# Mutating a nanobody against a WYL domain-containing protein

The target is a WYL domain-containing protein from Photobacterium.

Target sequence: MYQDNFIDAIQHKKKIRLTFIAKENGTETTKICAPIDFGPKRISENQCNRYHLWDFDSDPRHHILSVLPERIVKMEVLTEKFSPEDFVAWPTNWFVKRDWGKYS

Starting nanobody binder, numbered sequentially along the chain: EVQLQASGGGLVQAGGSLRLSCAASGSTFGVGNMAWYRQSPGKERELVAKSADGTTSYADSVKGRFTISNDAAKNTVDLQMNSLKPEDTAVYYCNALVDYDDDDSDTSSPVWGQGTQVTVSS

In silico complex, binder last:
């Protein structure tokens, strides 16, 4: 039940502290992220909706987290903001509409 | 590891045609959003064409002249460039969001290909 708060954070460019069960090790992990989209992965057999977030502290191969709702332990919208221009460097095709200027 | 390789650039006369190809290789195939960008000297890199989920879009400056297409069997994204103009001269780059996990992809990242030079003379 985090979808409305997540979408609002996208609209207002607010960071999120996300606590979730990581697929890689099955442990509870907390990350400060930018919420970027909500929807299925575009190339996946599993079309279930996921929360997509940019992980600012990731290694180069794992920048975007795509988290199934059932793996979320807690989602906290922060007052700290992000700038999409700092990380959006790919051809966007968002499920969730937003006014991010040229990054919409 | 997925790698993007762009090819097909070269020198062509104005009014001519070129076909660029971007090949993805590796064990992961969750490439969702693929696009071609270009960069002229002294200018910012600009989006030329993108393809995602059966949807295509083009920069106004290339509409009707350029066509992006994909070949799922070869895992390539091509850019057919017709009616080329000197102002199309640039280094062309392909780009995609690439999934790095094989069975249950929970992460992805943007990946850029090496550039290929297109030079259009009048």

All structures and effects described here are a model's predictions, plausible but not verified by experiment.

## Asn33Glu/Ser108Asp

What happens when binder positions 33 in CDR1 and 108 in CDR3 both become acidic?

The candidate is far inferior by the score, and the starting sequence remains the working design. Asn33 normally hydrogen-bonds to the backbone of target Pro91, while Ser108 pairs backbone to backbone with target His63 and Ile64. With both replaced, the binder cannot be placed reliably. Either site may tolerate a charge poorly.

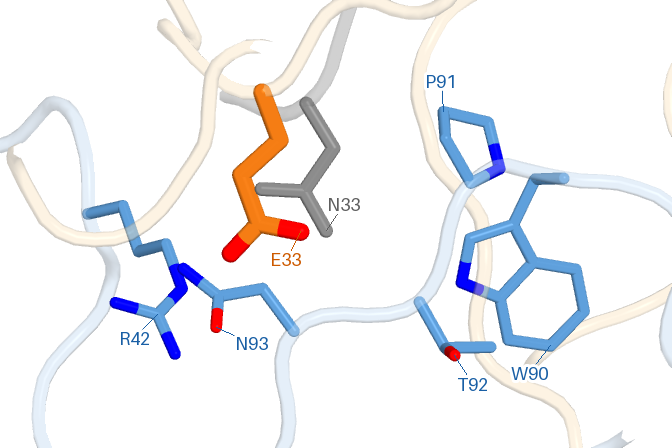
Asn33Glu overlaid on the earlier pose, with the old side chain gray, the new one orange, and target residues, including Pro91 and Asn93, blue. Dashes in these pictures mark polar contacts in a single prediction; the discussion ignores those that don't recur across predictions.

## Val31Leu/Gly32Tyr

How do two larger side chains fare in CDR1?

This candidate is superior by the score and becomes the working design. Leu31 only grazes target Ile43, as valine does, but Tyr32 lies against target Arg42 and Ile43, which glycine scarcely reaches. Binder Glu1 also gains a salt bridge to target Arg61. The ring covering nonpolar surface is a plausible cause, though neither mutation is tested alone.

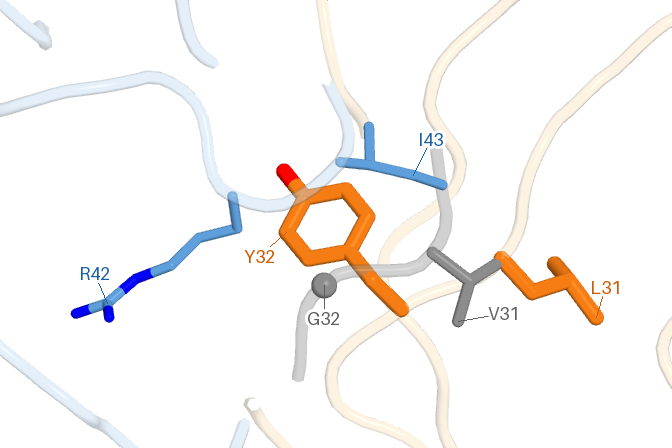
Val31Leu/Gly32Tyr beside target Arg42 and Ile43.

## Ala52Leu/Asp99Leu/Ser105Val

What comes of adding aliphatic bulk at one CDR2 and two CDR3 positions?

The result is superior by the score, and all three mutations are kept. Leu52 rests on target Pro91 and Asn93, where alanine makes little contact. Leu99 trades a salt bridge with target Lys41 for packing against it, and still touches target Ile43. Val105, replacing a largely idle serine, meets target Phe20, Ala22 and Val67 and forms a backbone bond with Ala22. Together, these contacts seem to outweigh the lost polar ones, including Glu1's salt bridge.

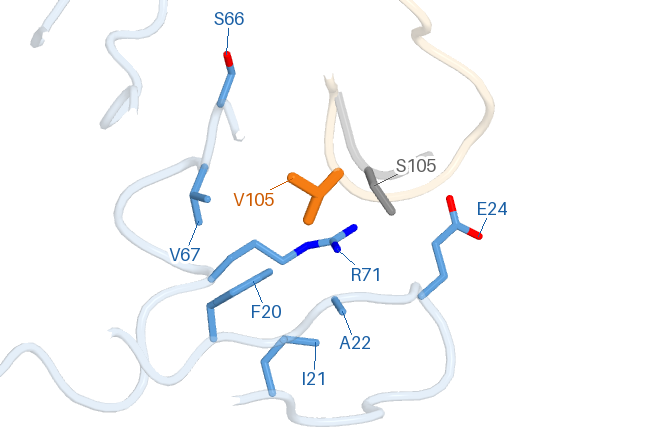
Ser105Val among target Phe20, Ala22 and Val67.

## Ser108Val

How does valine compare with serine at binder position 108?

By the score it is far inferior, and serine stays. The binder adopts a different pose: residue 108 leaves target His63 and Ile64 and hydrogen-bonds through its backbone to target Asn93. The close backbone pairing probably leaves little room for a larger side chain.

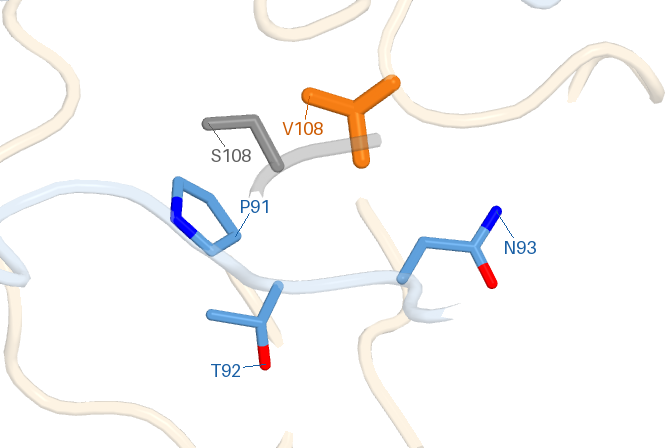
Ser108Val near target Pro91, Thr92 and Asn93, with the old binder overlaid on the new pose.

## Asp106Gln

What follows when CDR3 position 106 takes a neutral amide?

The candidate is about level by the score and is not adopted. Gln106 loses aspartate's salt bridges to target Lys41 and Arg50 but keeps the backbone bond with target Ser66. Neighbors may compensate: binder Asp102 pairs with Lys41, and the backbones of binder Asp103 and Asp104 bond to Arg50.

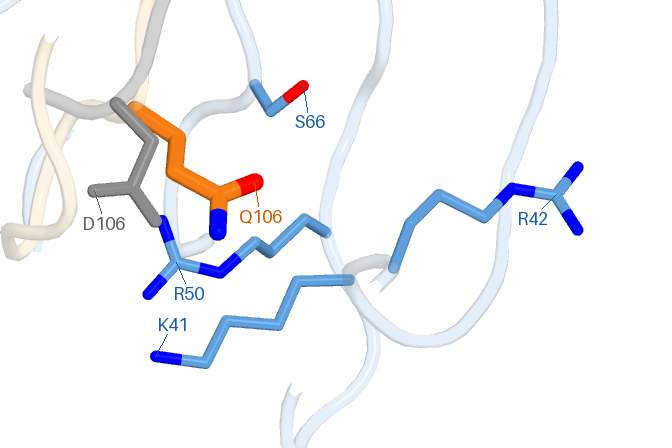
Asp106Gln with target Lys41, Arg50 and Ser66.

## Ser109Thr/Pro110Gly

What is the effect of changing these adjacent CDR3 residues?

The pair is far inferior by the score and is discarded. In the working design, Ser109 bonds to the backbone of target Pro60 and touches target Arg61 and His63, while Pro110 sits against target Trp54 and Trp90. The candidate has no dependable pose. Glycine removes both a packing ring and a backbone restraint, a likely cost, although threonine may contribute.

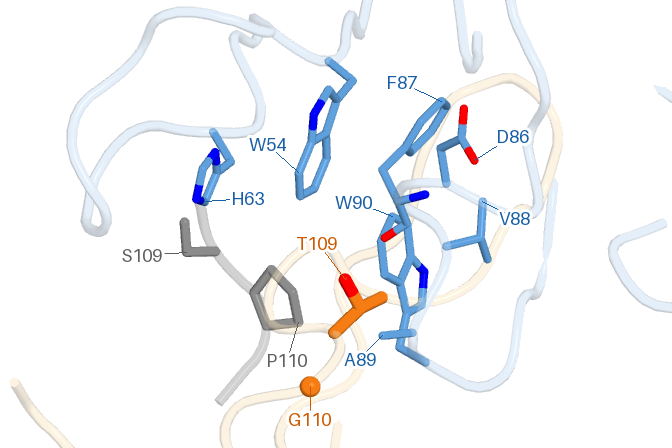
Ser109Thr/Pro110Gly overlaid on the earlier pose, near target Trp54, His63 and Trp90.

## Asp106Tyr

How does an aromatic ring fare at binder position 106?

It is roughly equivalent by the score, so aspartate remains. Tyr106 replaces the salt bridges with packing against target Lys41, Arg50 and Ser66, and the backbone bond to Ser66 survives. Binder Asp102 again pairs with Lys41, which may offset the missing charge.

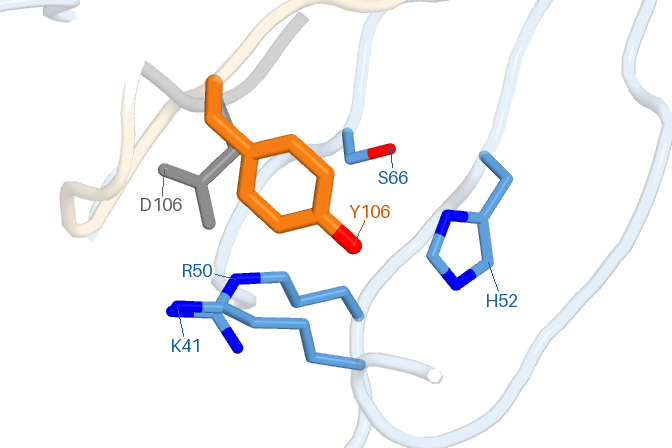
Asp106Tyr beside target Lys41, Arg50 and Ser66.

## Leu97Asn

What does a polar side chain do at CDR3 position 97?

It makes the candidate inferior by the score, and leucine is retained. Asn97 still touches target Trp90, but binder Ser108 loses its packing against target Ile64. An amide is presumably a poorer partner than leucine for this hydrophobic patch.

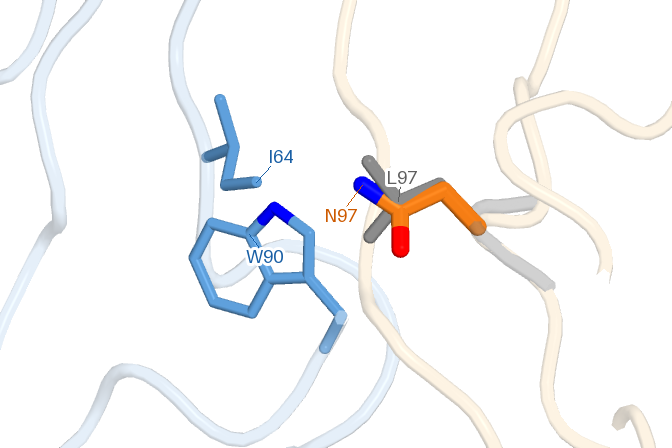
Leu97Asn near target Ile64 and Trp90.

## Thr107Ile

What happens when CDR3 position 107 exchanges its hydroxyl for more hydrocarbon?

The candidate proves superior by the score and takes over as the working design. Ile107 gives up threonine's hydrogen bond to target His62 but still packs against it. Binder Asp102 gains a salt bridge to target Lys41, and the backbones of binder Asp103 and Asp104 bond to target Arg50, while Val105 loses its backbone bond to target Ala22. Those shifts also accompany Asp106Gln without a net gain, so isoleucine's nonpolar surface may itself help.

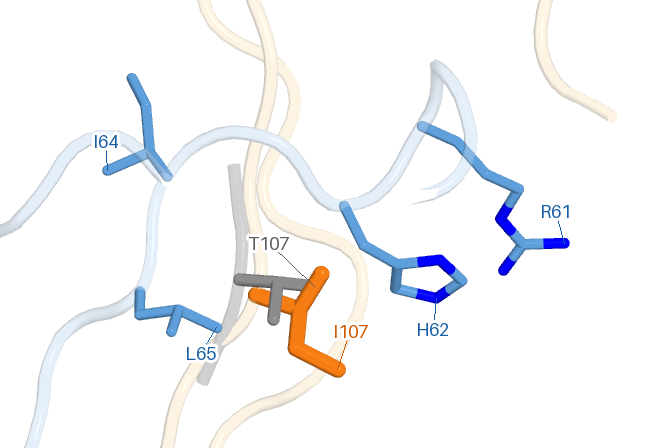
Thr107Ile with target His62, Ile64 and Leu65.

## Ser108Tyr

How does binder position 108 respond to tyrosine?

This candidate is far inferior by the score and is dropped. Tyr108 keeps the backbone bond to target Ile64 and adds packing there, while binder Val105 loses touch with target Arg71. These modest changes do not explain so large a drop, though valine's result also suggests a preference for something small.

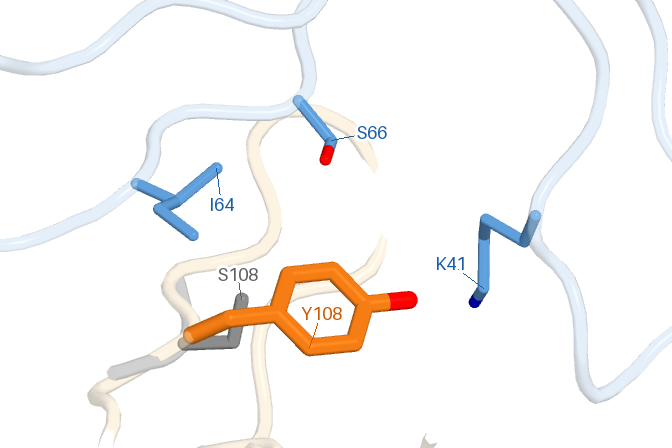
Ser108Tyr near target Lys41, Ile64 and Ser66.

## Asp101Tyr

What does tyrosine do in place of aspartate at CDR3 position 101?

By the score, the candidate is far inferior, so Asp101 stays. The aspartate has no consistent contact with the target, yet replacing it leaves no credible pose. Contacts offer no explanation; the residue may help shape the loop.

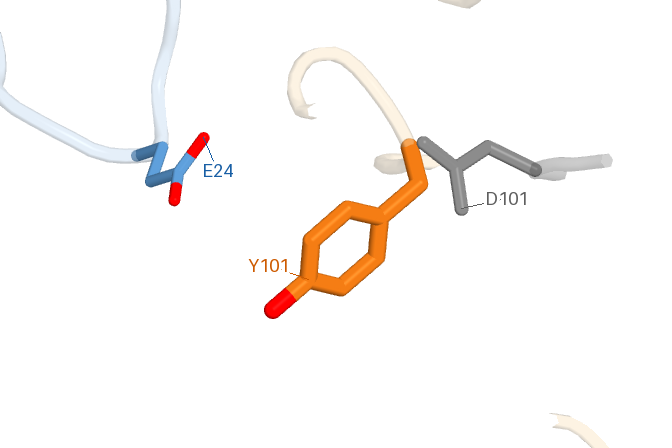
Asp101Tyr near target Glu24.

## Asn95Tyr/Asp104Tyr/Val105Phe

How do three aromatic mutations in CDR3 fare together?

They are far inferior by the score, and none is kept. Asn95 lies at the fringe of target Trp90 and Pro91. Asp104 forms a salt bridge with target Arg71 and backbone bonds to target Arg50 and Leu68, while Val105 fits against target Phe20, Ala22, Val67 and Arg71. The candidate cannot be positioned with confidence, perhaps because of crowding or the lost charge.

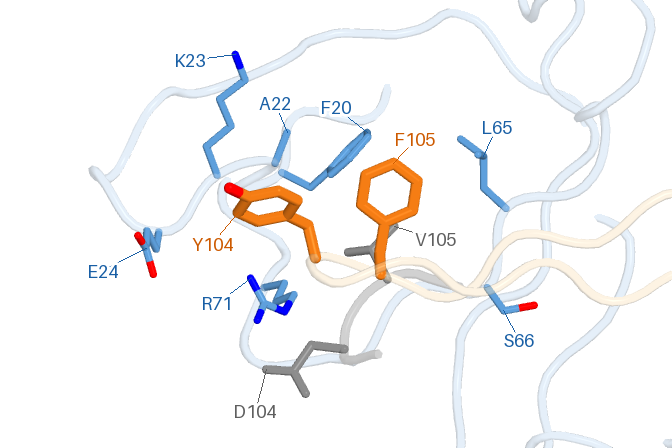
Asp104Tyr/Val105Phe near target Phe20, Ala22 and Arg71.

## Asp106Leu

What is the outcome with leucine at binder position 106?

Leucine is inferior by the score and is set aside. It packs against target Lys41, Arg50 and Ser66 and keeps the backbone bond to Ser66, but forms no salt bridges. Binder Asp104 loses its backbone bond to target Leu68, and Val105 its contact with target Arg71. Unlike in the glutamine and tyrosine candidates, Asp102 is already paired with Lys41 beforehand, so there may be less compensation to gain.

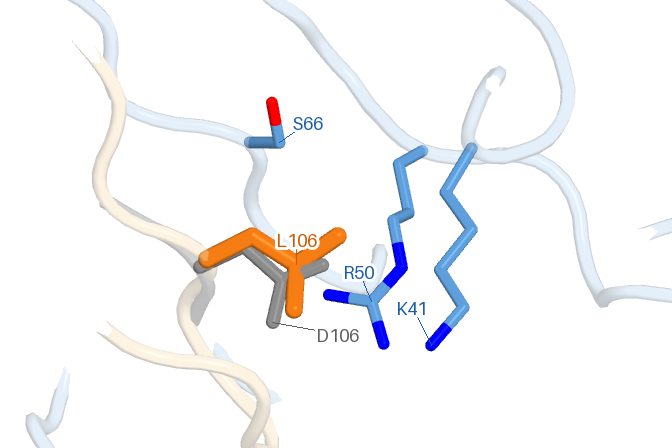
Asp106Leu with target Lys41, Arg50 and Ser66.

## Asp104Tyr

What does this CDR3 mutation do on its own?

Alone, it is far inferior by the score, and aspartate is retained. No trustworthy pose emerges. Tyrosine cannot make the salt bridge to target Arg71, and its bulk may disturb the backbone bonds to target Arg50 and Leu68. This mutation could account for the triple aromatic result, leaving the other two unjudged.

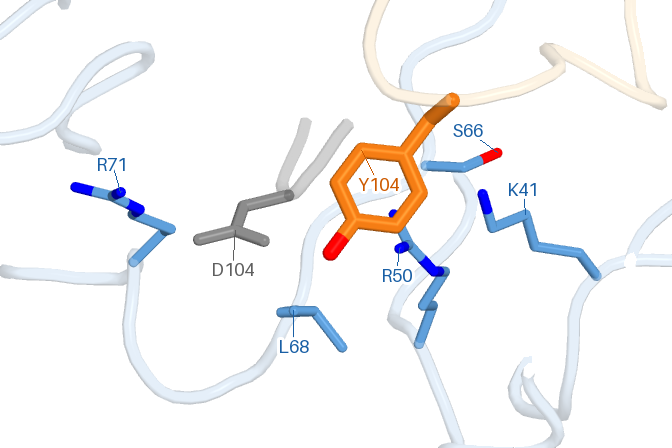
Asp104Tyr overlaid on the earlier pose, near target Arg50, Leu68 and Arg71.

## Thr28Val

What happens when a hydroxyl becomes a methyl at CDR1 position 28?

The candidate is superior by the score and becomes the working design. Neither threonine nor valine touches the target consistently, so contacts do not explain the gain. An effect on CDR1's shape is possible.

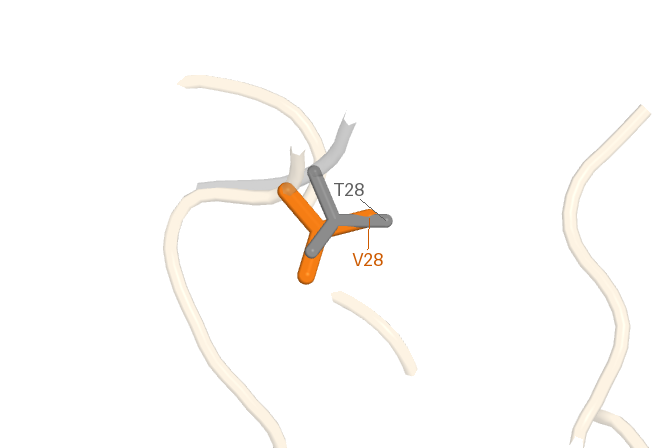
Thr28Val, with no target residue close enough to be drawn.

## Leu52Ile/Ser108Asp/Pro110Leu

How does one mutation in CDR2 combine with two in CDR3?

The combination is far inferior by the score and is not carried forward. It alters Leu52 on target Pro91 and Asn93, Ser108 on target Ile64, and Pro110 on target Trp54 and Trp90, and the binder's placement becomes uncertain. Earlier results cast suspicion on positions 108 and 110, but the effects cannot be separated.

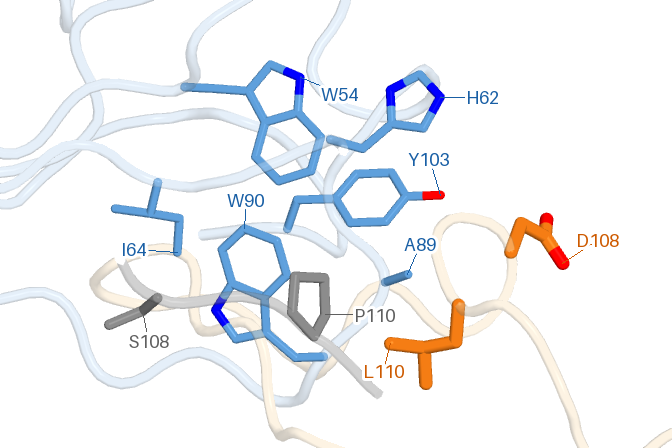
Ser108Asp/Pro110Leu overlaid on the earlier pose, near target Trp54, Ile64 and Trp90.

## Asn33Ser

What does a shorter polar side chain do at CDR1 position 33?

Serine is far inferior by the score, so asparagine remains. Asn33 bonds to both the backbone of target Pro91 and target Asn93, whereas Ser33 keeps only the first bond. Binder Leu52 also shifts from Pro91 to target Arg42, and binder Asp102 loses a hydrogen bond to target Ser44. The amide's reach and ability to bond to two partners appear to matter.

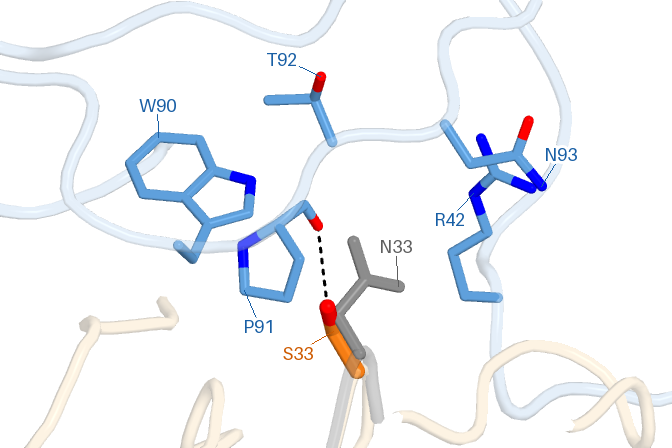
Asn33Ser beside target Pro91 and Asn93.

## Gly30Ile

What comes of giving CDR1 position 30 a hydrophobic side chain?

The score marks it as far inferior, and glycine stays. Ile30 packs against target Ile43, which glycine only brushes, but binder Phe29 loses that same partner. Binder Leu52 leaves target Pro91, although binder Tyr37 and Leu47 now reach it, and Asp102's bond to target Ser44 disappears. Glycine may permit a loop shape that isoleucine cannot adopt.

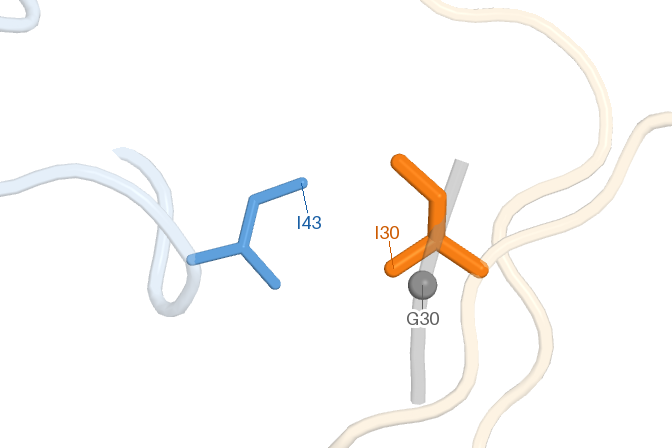
Gly30Ile beside target Ile43.

## Ser109Arg

How does a positive charge fare at CDR3 position 109?

The candidate is essentially tied by the score, and the working design is unchanged. Serine here only skims target Arg61, His62 and His63. Arg109 packs against His63, and binder Ser108 gains packing on target Ile64, but the new charge sits near Arg61. Packing and repulsion may cancel.

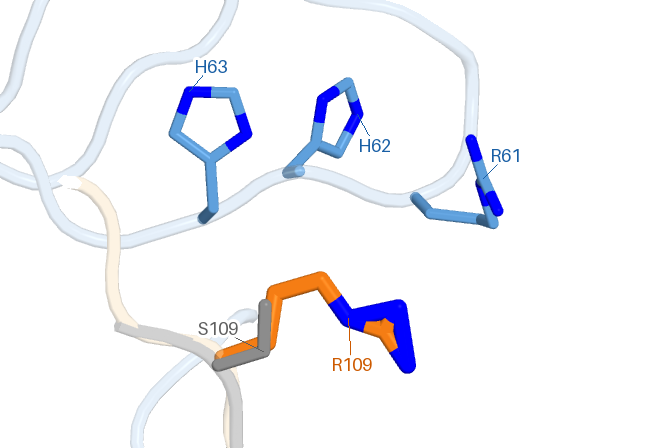
Ser109Arg with target Arg61, His62 and His63.

## The design as a whole

The best design carries Thr28Val/Val31Leu/Gly32Tyr/Ala52Leu/Asp99Leu/Ser105Val/Thr107Ile. It is far superior to the start by the score, and its interface is predicted with confidence.

Its sequence is: EVQLQASGGGLVQAGGSLRLSCAASGSVFGLYNMAWYRQSPGKERELVAKSLDGTTSYADSVKGRFTISNDAAKNTVDLQMNSLKPEDTAVYYCNALVLYDDDDVDISSPVWGQGTQVTVSS

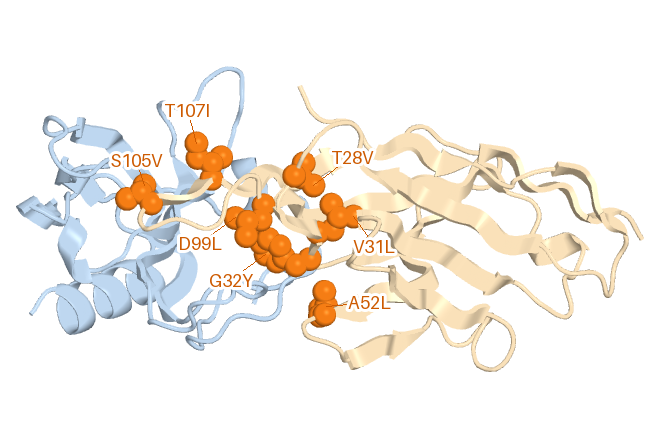
The whole final complex, with the target pale blue, the binder pale orange and the side chains that differ from the start as orange spheres.

## What the target wants

The predictions favor nonpolar packing around a polar CDR3 core. Binder Phe29, Tyr32 and Leu99 cover target Ile43, and binder Ala35 and Leu52 meet target Pro91. Binder Leu97 and Pro110 lie on target Trp90, reaching target Ile64 and Trp54 respectively. Val105 occupies the patch around target Phe20 and Val67, and Ile107 ends up against target His63. Several of these residues arrive together, so their individual worth is uncertain.

The target's basic residues are matched by aspartates: binder Asp53 with Arg42, Asp102 with Lys41, Asp104 with Arg71, and Asp106 with Lys41 and Arg50. Position 106 tolerates glutamine or tyrosine in an earlier working design, but gains from neither. The predictions also favor an amide at binder position 33 for target Pro91 and Asn93, and a small serine at 108, whose backbone pairs with target Ile64.

In the binder, they argue against enlarging Gly30 or Ser108, shortening Asn33, making Leu97 polar, putting leucine at 106, or placing tyrosine at 101 or 104. Replacing Pro110 also looks risky, though it is never tested alone.